Scientist: The target is a methyltransferase: MEEHNFKKGDFVQFSYRHDHATKLVGSIINILTNTIVVDISNSEDLSHIEPRQVVRINNCKKVTMA

The starting nanobody, numbered sequentially along its chain, is: QVQLQESGGGLVQPGGSLRLSCAASGFTFGNLRDSWVRQAPGEGREWVSSISVLTGRTYYADSVKGRFTIARDNVKNTLYLLMDSLKSDDTAVYYCAKEFRVSRSSPAFIYWGQGTQVTVSS

Backbone model:
């Protein structure tokens, strides 16, 4: 199912494109047709990982913060 | 899906030592910290210590600094808390959790474990 309920400010998890064993978490800053732009820069020590990640919507899962 | 399971709690006398473990199953999160959070009877949750999965940098609450050591075995995907010089004030249920930094000063915790009881009494 390709429908989504994502909105700006939601937190999502997704696989890092250069190492699929690694997941990243970030907040949605823009929603495009089939992709989202996710900001991971609030996380510490990411000097070698681009702070904005473009990810396909089907590869993301919402994260509920507790 | 990520599951966390704490172990290693128990009853110890003041001045004693314990090692807690938190076994994680599932994926490694590259931009999260692994954290220990404790909750004493009738109290709110208190952050204890964190370690950056990516860099290995460690962080400690002032109340435990110098007495507790956080460590991570990346091969076993297991988080540890080495507790020395235990005091009665350390009595609590200890949880492991994944920590996301909402801002540089504001953590959020996700994927909580079930907790392990630590009791320090004479």
């Amino acid at each position: 199912m390709e429908e989504h309920n994502f909105k700006k400010g939601d937190f999502v998890q997704f696989s890092y494109r250069h190492d699929h064993a690694t997941k990243l978490v970030g907040s949605i800053i823009n929603i495009l047709t089939n992709t989202i732009v996710v900001d991971i820069s609030n996380s510490e020590d990411l000097s070698h990982i681009e702070p904005r990640q473009v990810v396909r919507i089907n590869n993301c899962k919402k994260v509920t913060m507790a | 899906q990520v599951q966390l399971q704490e172990s290693g709690g128990g009853l110890v006398q003041p001045g004693g030592s314990l090692r807690l473990s938190c076994a994680a199953s599932g994926f490694t999160f590259g931009n999260l910290r692994d954290s220990w959070v404790r909750q004493a009877p009738g109290e709110g949750r208190e952050w204890v210590s964190s370690i950056s999965v990516l860099t290995g940098r460690t962080y400690y609450a002032d109340s435990v600094k110098g007495r507790f050591t956080i460590a991570r075995d990346n091969v076993k995907n297991t988080l540890y808390l080495l507790m020395d010089s235990l005091k009665s004030d350390d009595t609590a249920v200890y949880y492991c959790a994944k920590e996301f930094r909402v801002s540089r000063s504001s953590p959020a915790f996700i994927y909580w474990g079930q907790g392990t009881q630590v009791t320090v009494s004479s």

All structures and binding changes here are computed predictions, unconfirmed by measurement.

For the first step, characterise the binding outcome of T28W with T55Y.

Colleague: Predicted binding is about unchanged, so the starting design remains the incumbent. In the binder's CDR1, Trp28 keeps the backbone hydrogen bond to target Lys23 and adds packing against Thr22. In CDR2, Thr55 only grazed target Asp45, whereas Tyr55 hydrogen-bonds to the backbones of Asp45 and Ser47. These extra contacts bring no evident benefit.

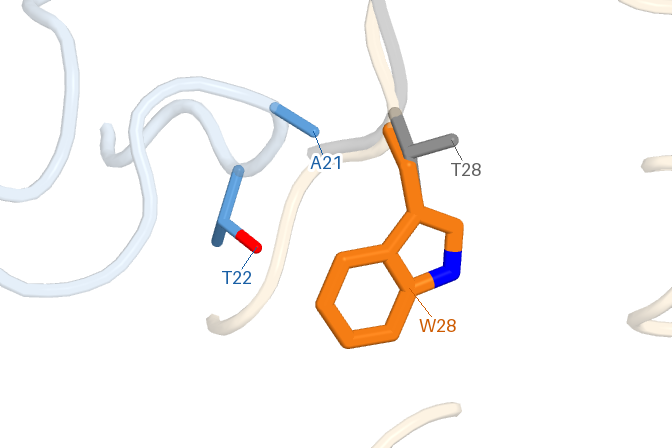
T28W beside target Ala21 and Thr22, with the old side chain gray, the new one orange and target residues blue. In every panel, a dashed line is a polar contact in that particular model; a bond that most other predictions lack is treated as absent in the text.

Scientist: How's binding affected by N31W, S52H and R57N?

Colleague: Negatively, in the prediction. The binder's Asn31 rested against target Leu24 and hydrogen-bonded to Val25 and Ser43, while its Ser52 bonded to target Glu44. Arg57 had no stable partner. The variant cannot be placed reliably, so I can only infer that the larger rings disrupt those bonds.

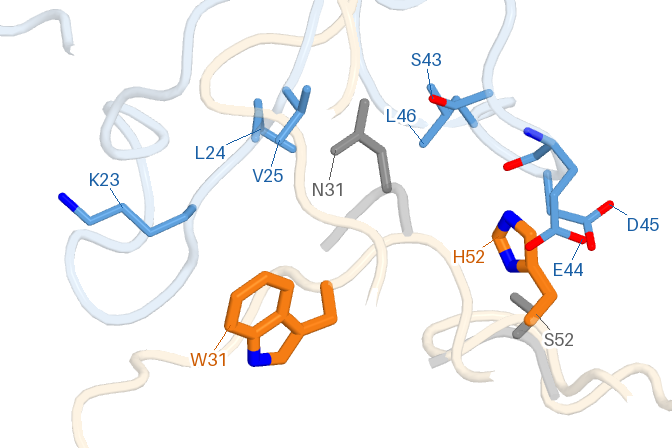
N31W and S52H overlaid on the incumbent's pose, near target Leu24, Val25 and Glu44.

Scientist: If we make N31H and L32W, do we lose affinity?

Colleague: Yes, predicted affinity falls, and the binding geometry becomes uncertain. In CDR1, Leu32 lay against target Val25, whose backbone also bonded to the binder's Asn31. Two bulkier neighbours may fit this strand poorly, though their effects cannot be separated.

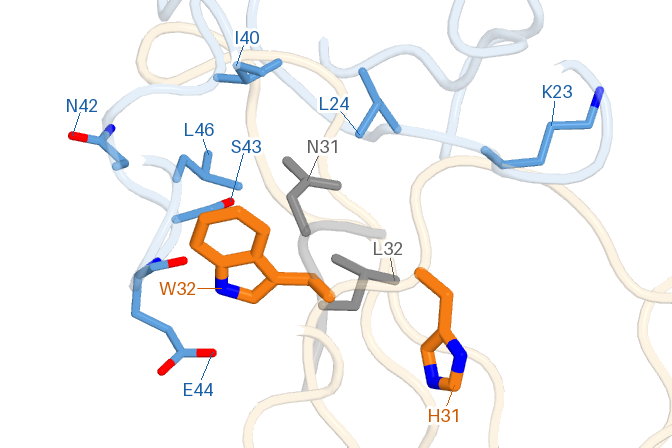
N31H and L32W overlaid on the incumbent's pose, near target Leu24, Ile40 and Ser43.

Scientist: Do T28R, N31T and R57H make the nanobody bind better?

Colleague: No, it is expected to bind worse, with no dependable pose. Binder Thr28 held target Lys23 through its backbone, which arginine could also do, and Arg57 lacked a steady contact. That casts suspicion on Thr31, perhaps too short to replace asparagine's bond to target Val25.

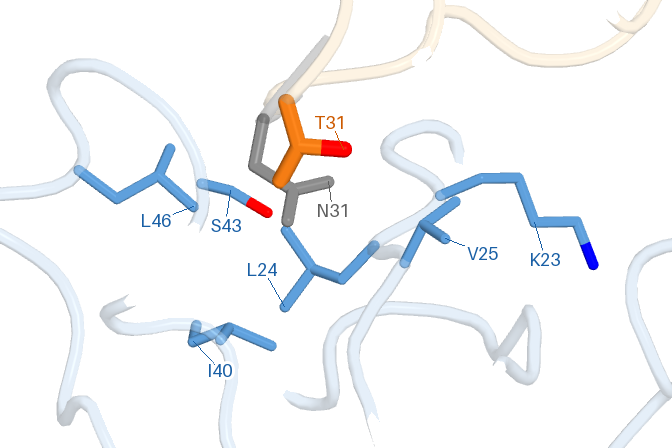
N31T near target Leu24, Val25 and Ser43.

Scientist: Characterise the outcome of F27L, R33Q and Y111F.

Colleague: Little change in computed binding, so the incumbent stays. Binder Leu27 largely loses the packing on target Lys23, Gln33 replaces a salt bridge to target Glu44 with a hydrogen bond, and Phe111 in CDR3 trades a bond to target Gln13 for packing on Val63. The pose shifts, and gains and losses elsewhere may cancel.

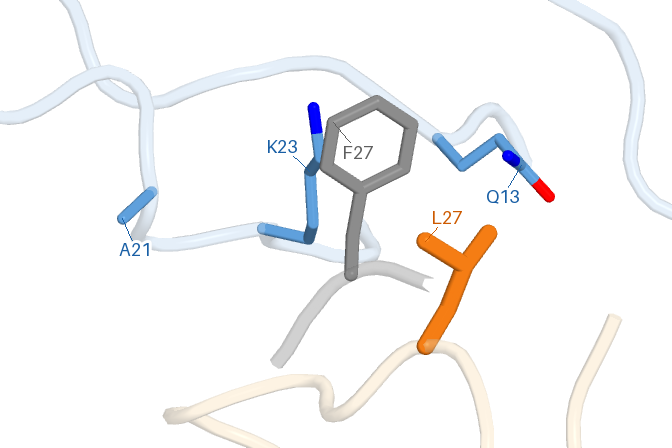
F27L near target Gln13, Ala21 and Lys23.

Scientist: How's binding affected by T55D, F100T and R101Q?

Colleague: It is predicted to weaken, and no clear pose emerges. Phe100 in CDR3 covered target Phe11, Val25, Gly26 and Met65, while the binder's Thr55 and Arg101 made only glancing contacts. Small, polar threonine plausibly covers that hydrophobic patch poorly.

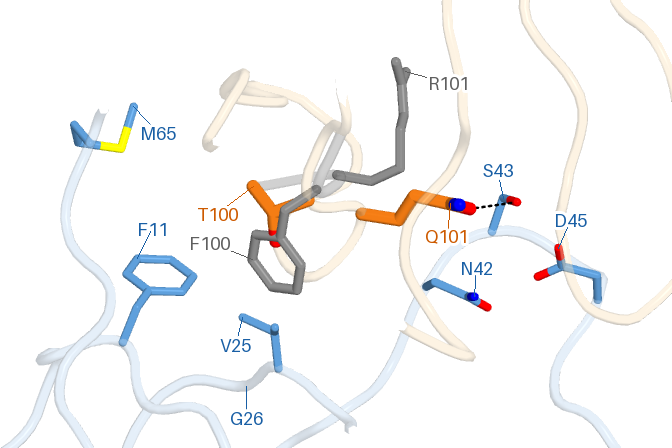
F100T and R101Q near target Phe11, Val25, Asn42 and Met65.

Scientist: If we make G30I and F100M, do we lose affinity?

Colleague: No, we gain predicted affinity, and this becomes the incumbent. Binder Gly30 offered only a backbone bond to target Lys23. Ile30 keeps it and adds a hydrophobic side chain against target Tyr16, Thr22 and Leu24. Met100 still covers target Phe11, Val25 and Met65, losing Gly26, and binder Phe27 gains contact with target His20. The new packing at position 30 is a likely contributor, but neither substitution appears alone.

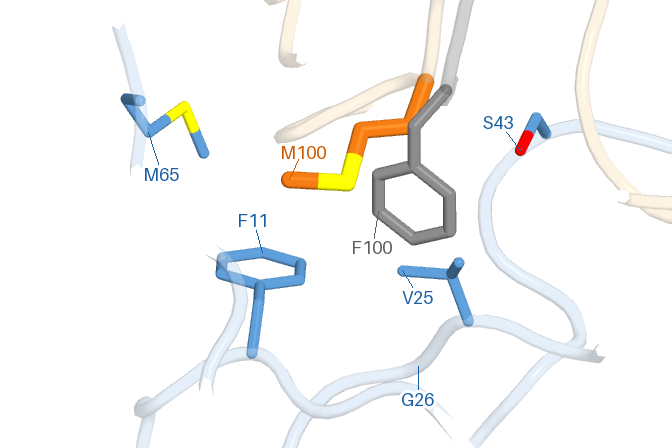
F100M near target Phe11, Val25, Gly26 and Met65.

Scientist: Do I30V, L32H and R33Y improve binding?

Colleague: No, modelled binding is far worse, with no trustworthy pose. Within CDR1, valine trims the side chain on target Tyr16, Thr22 and Leu24, histidine puts polarity where leucine met target Val25, and tyrosine cannot form the salt bridge to Glu44. Which matters most is unresolved.

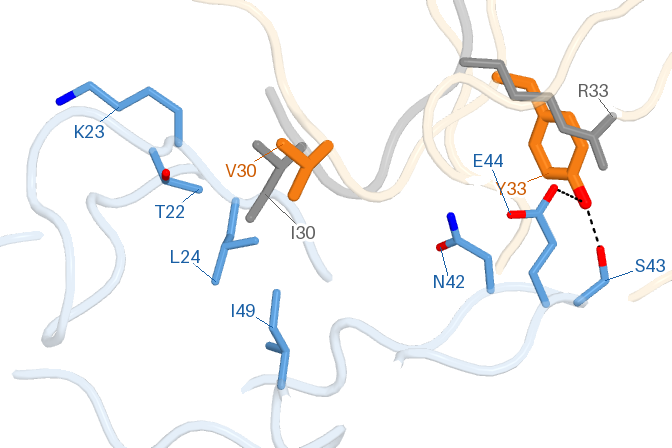
I30V and R33Y near target Thr22, Leu24 and Glu44.

Scientist: Characterise the outcome of N31E, S52G and F109I.

Colleague: Severely impaired binding is predicted, without a settled pose. The incumbent's Asn31 bonds to the backbones of target Val25 and Ile40. Glutamate is longer, charged and lacks the amide donor, so it probably cannot do the same. Gly52 also removes the hydroxyl that held target Glu44. Binder Phe109 only skimmed target Ala66.

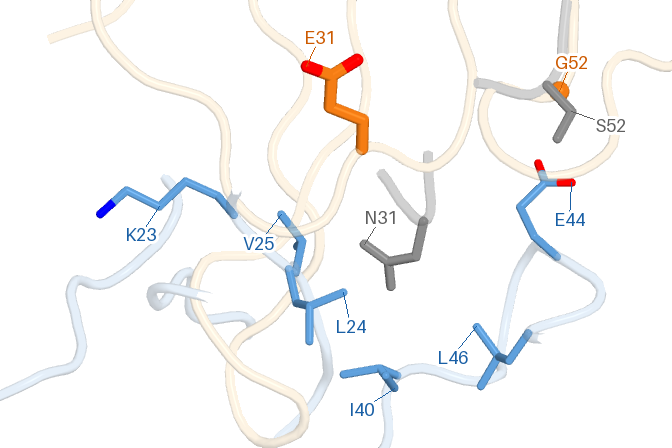
N31E and S52G overlaid on the incumbent's pose, near target Val25, Ile40 and Glu44.

Scientist: How's binding affected by S52N with F109I?

Colleague: Negatively, by the prediction. Binder Asn52 keeps the hydrogen bond to target Glu44 and adds packing, and Ile109 forms a backbone bond to target Ala66. Binder Asn31 gains contacts with target Ser43 and Leu46 but loses its bond to Ile40. That loss might matter, though the contacts give no clear explanation.

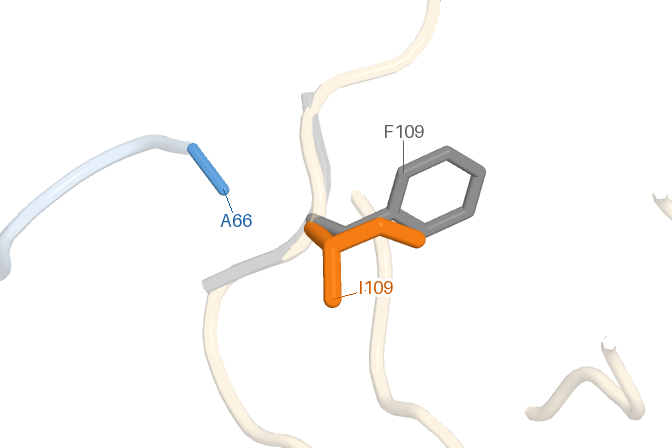
F109I beside target Ala66.

Scientist: If we make I30Y, N31L and R101N, do we lose affinity?

Colleague: Yes, computed affinity falls sharply, and the placement is unreliable. Leucine resembles binder Asn31 in size, but its side chain cannot hydrogen-bond to the target backbone. Tyr30 may crowd the site isoleucine filled, and Asn101 may give up arginine's packing on target Asn42 and Ser43.

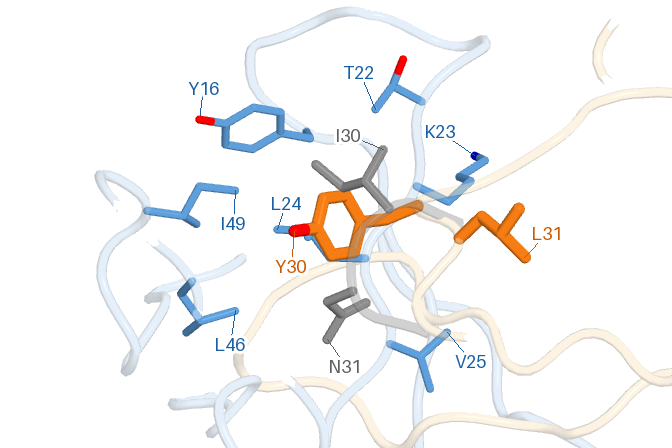
I30Y and N31L overlaid on the incumbent's pose, near target Tyr16, Leu24 and Val25.

Scientist: Do F27Y, R33Y and I110F make it bind better?

Colleague: Yes, predicted binding goes up, giving a new incumbent. In CDR3, Phe110 keeps isoleucine's contacts with target Val63 and Met65 and reaches Phe11 and Val25, plausibly filling the hydrophobic patch better. Binder Met100 moves from target Met65 to Ile40, and Tyr27 keeps the same partners.

Tyr33 exchanges the salt bridge for packing along target Asn42, Ser43 and Glu44, while binder Tyr59 gains a hydrogen bond to Glu44. So R33Y, earlier part of a losing step, is tolerated in this combination.

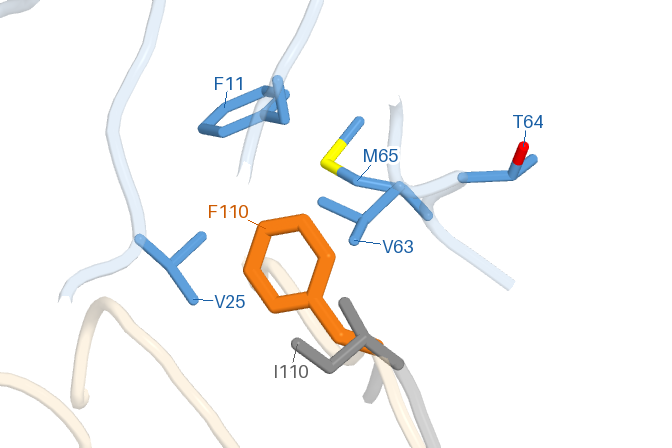
I110F near target Phe11, Val25, Val63 and Met65.

Scientist: Characterise the outcome of L32I, Y33K and V102T.

Colleague: Impaired binding, as modelled. Binder Ile32 loosens the contact with target Val25. Lys33 loses the ring's packing and hardly reaches target Glu44, despite their opposite charges. Thr102 lacks valine's backbone bond to target Ser43, and binder Phe110 slips off target Phe11. A generally looser fit may be responsible.

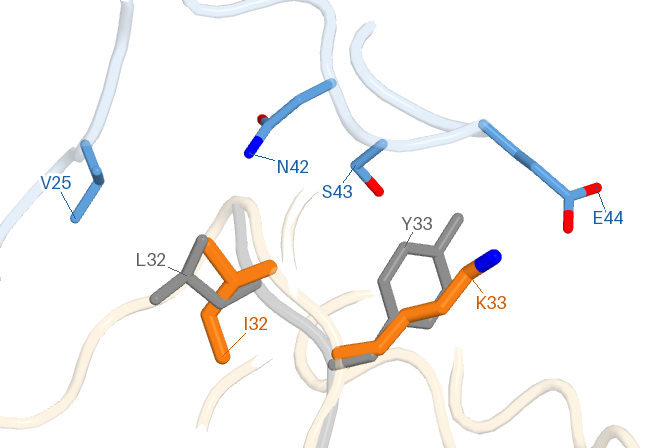
Y33K and L32I near target Val25, Asn42, Ser43 and Glu44.

Scientist: How's binding affected by Y27F, I30G and F110V?

Colleague: Very negatively, the prediction says. Binder Phe27 retains target Lys23 but loses His20 and Ala21. Gly30 keeps its backbone bond but none of isoleucine's packing, and Val110 merely brushes the target's C-terminal residues. Stripping side-chain bulk from both hydrophobic patches probably explains the large drop.

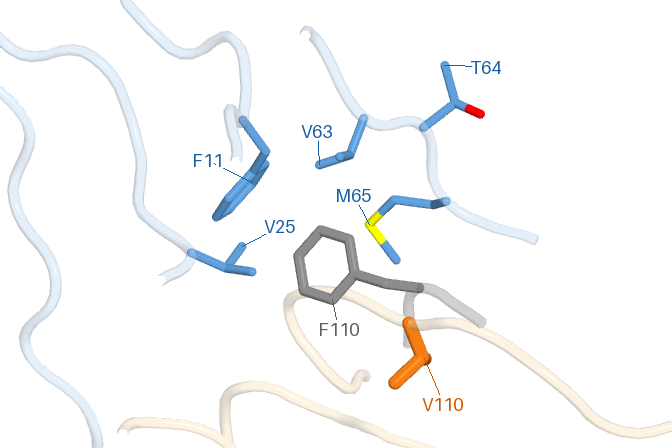
F110V near target Phe11, Val25, Val63 and Met65.

Scientist: If we make I30V, N31P and R57Y, do we lose affinity?

Colleague: Yes, a large loss is expected, with no convincing pose. Proline has neither the side-chain amide nor the backbone NH of binder Asn31, so it likely breaks the network with target Val25, Ile40 and Asn42. Val30 may also reduce packing. Binder Arg57 had only marginal contact with target Glu44.

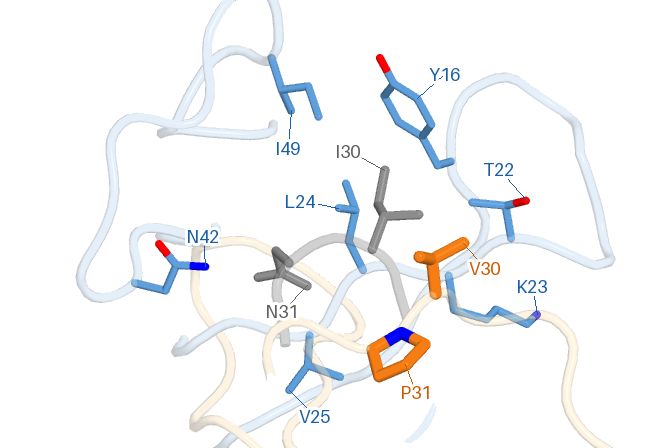
N31P and I30V overlaid on the incumbent's pose, near target Leu24, Val25 and Asn42.

Scientist: Do L54Y, R57K and A108M improve binding?

Colleague: Yes, computed binding improves, and this becomes the incumbent. In CDR2, Tyr54 keeps leucine's contact with target Leu46, adds Ile49 and hydrogen-bonds to the backbone of His48. In CDR3, Ala108 scarcely reached target Met65, whereas the longer Met108 lies against both Met65 and Phe11. Lys57 stays peripheral, so the gain probably comes from one or both larger side chains.

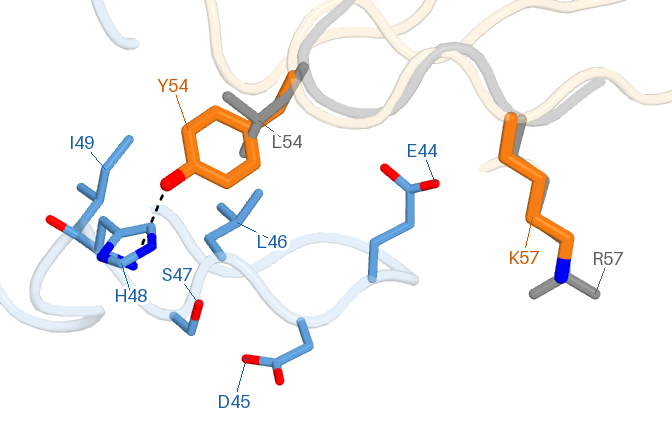
L54Y and R57K near target Glu44, Leu46, His48 and Ile49.

Scientist: Characterise the outcome of Y27F with M100F.

Colleague: Binding is predicted to weaken. Binder Phe27 touches the same residues as tyrosine did. Phe100 keeps target Phe11 and Ile40 and adds Ser41 and Asn42. Other contacts appear too, although binder Phe109 loses its backbone bond to target Ala66. The contacts do not readily explain the decline.

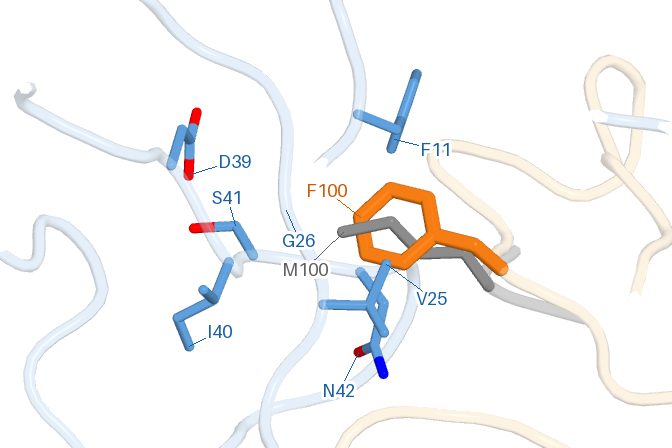
M100F near target Phe11, Ile40, Ser41 and Asn42.

Scientist: Which design comes out best overall?

Colleague: The incumbent carrying F27Y, G30I, R33Y, L54Y, R57K, F100M, A108M and I110F. It is predicted to bind far better than the start, with a confidently modelled interface. Its sequence is: QVQLQESGGGLVQPGGSLRLSCAASGYTFINLYDSWVRQAPGEGREWVSSISVYTGKTYYADSVKGRFTIARDNVKNTLYLLMDSLKSDDTAVYYCAKEMRVSRSSPMFFYWGQGTQVTVSS

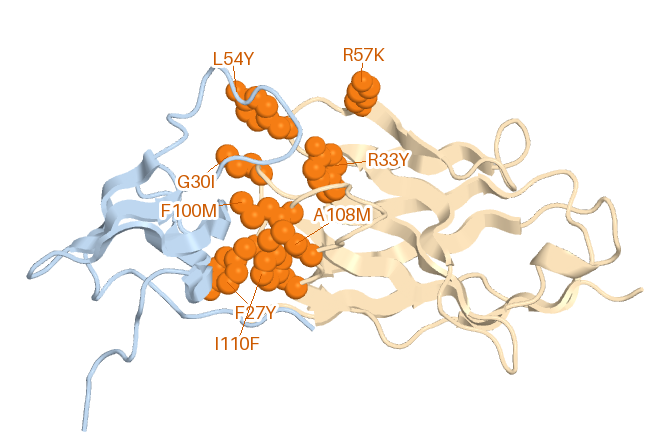
The final complex, with the target pale blue, the binder pale orange and side chains that differ from the start as orange spheres.

Scientist: What does this target want from a binder?

Colleague: The predictions favor hydrophobic packing around a set of hydrogen bonds to the target's backbone. In CDR1, binder positions 28 and 30 pair with the backbone of target Lys23, and Asn31 supplies a compact amide that links target Val25 and Ile40. Around these, they favor binder Ile30 against target Tyr16, Thr22 and Leu24, binder Phe29 and Leu32 against target Val25, and tyrosines at 27 and 33 along the target's loops.

In CDR2, they favor a small hydroxyl at 52 for target Glu44 and tyrosine at 54 against target Leu46 and Ile49. In CDR3, flexible Met100 and Met108 and aromatic Phe110 together cover target Phe11, Val25, Ile40, Val63 and Met65.

They argue against replacing binder Asn31, Leu32 or Ser52, shrinking positions 30 or 110, or putting a small polar residue at 100. A salt bridge to target Glu44 appears dispensable, and extra contacts do not always help. Because every step combines substitutions, each preference for a single position remains an inference.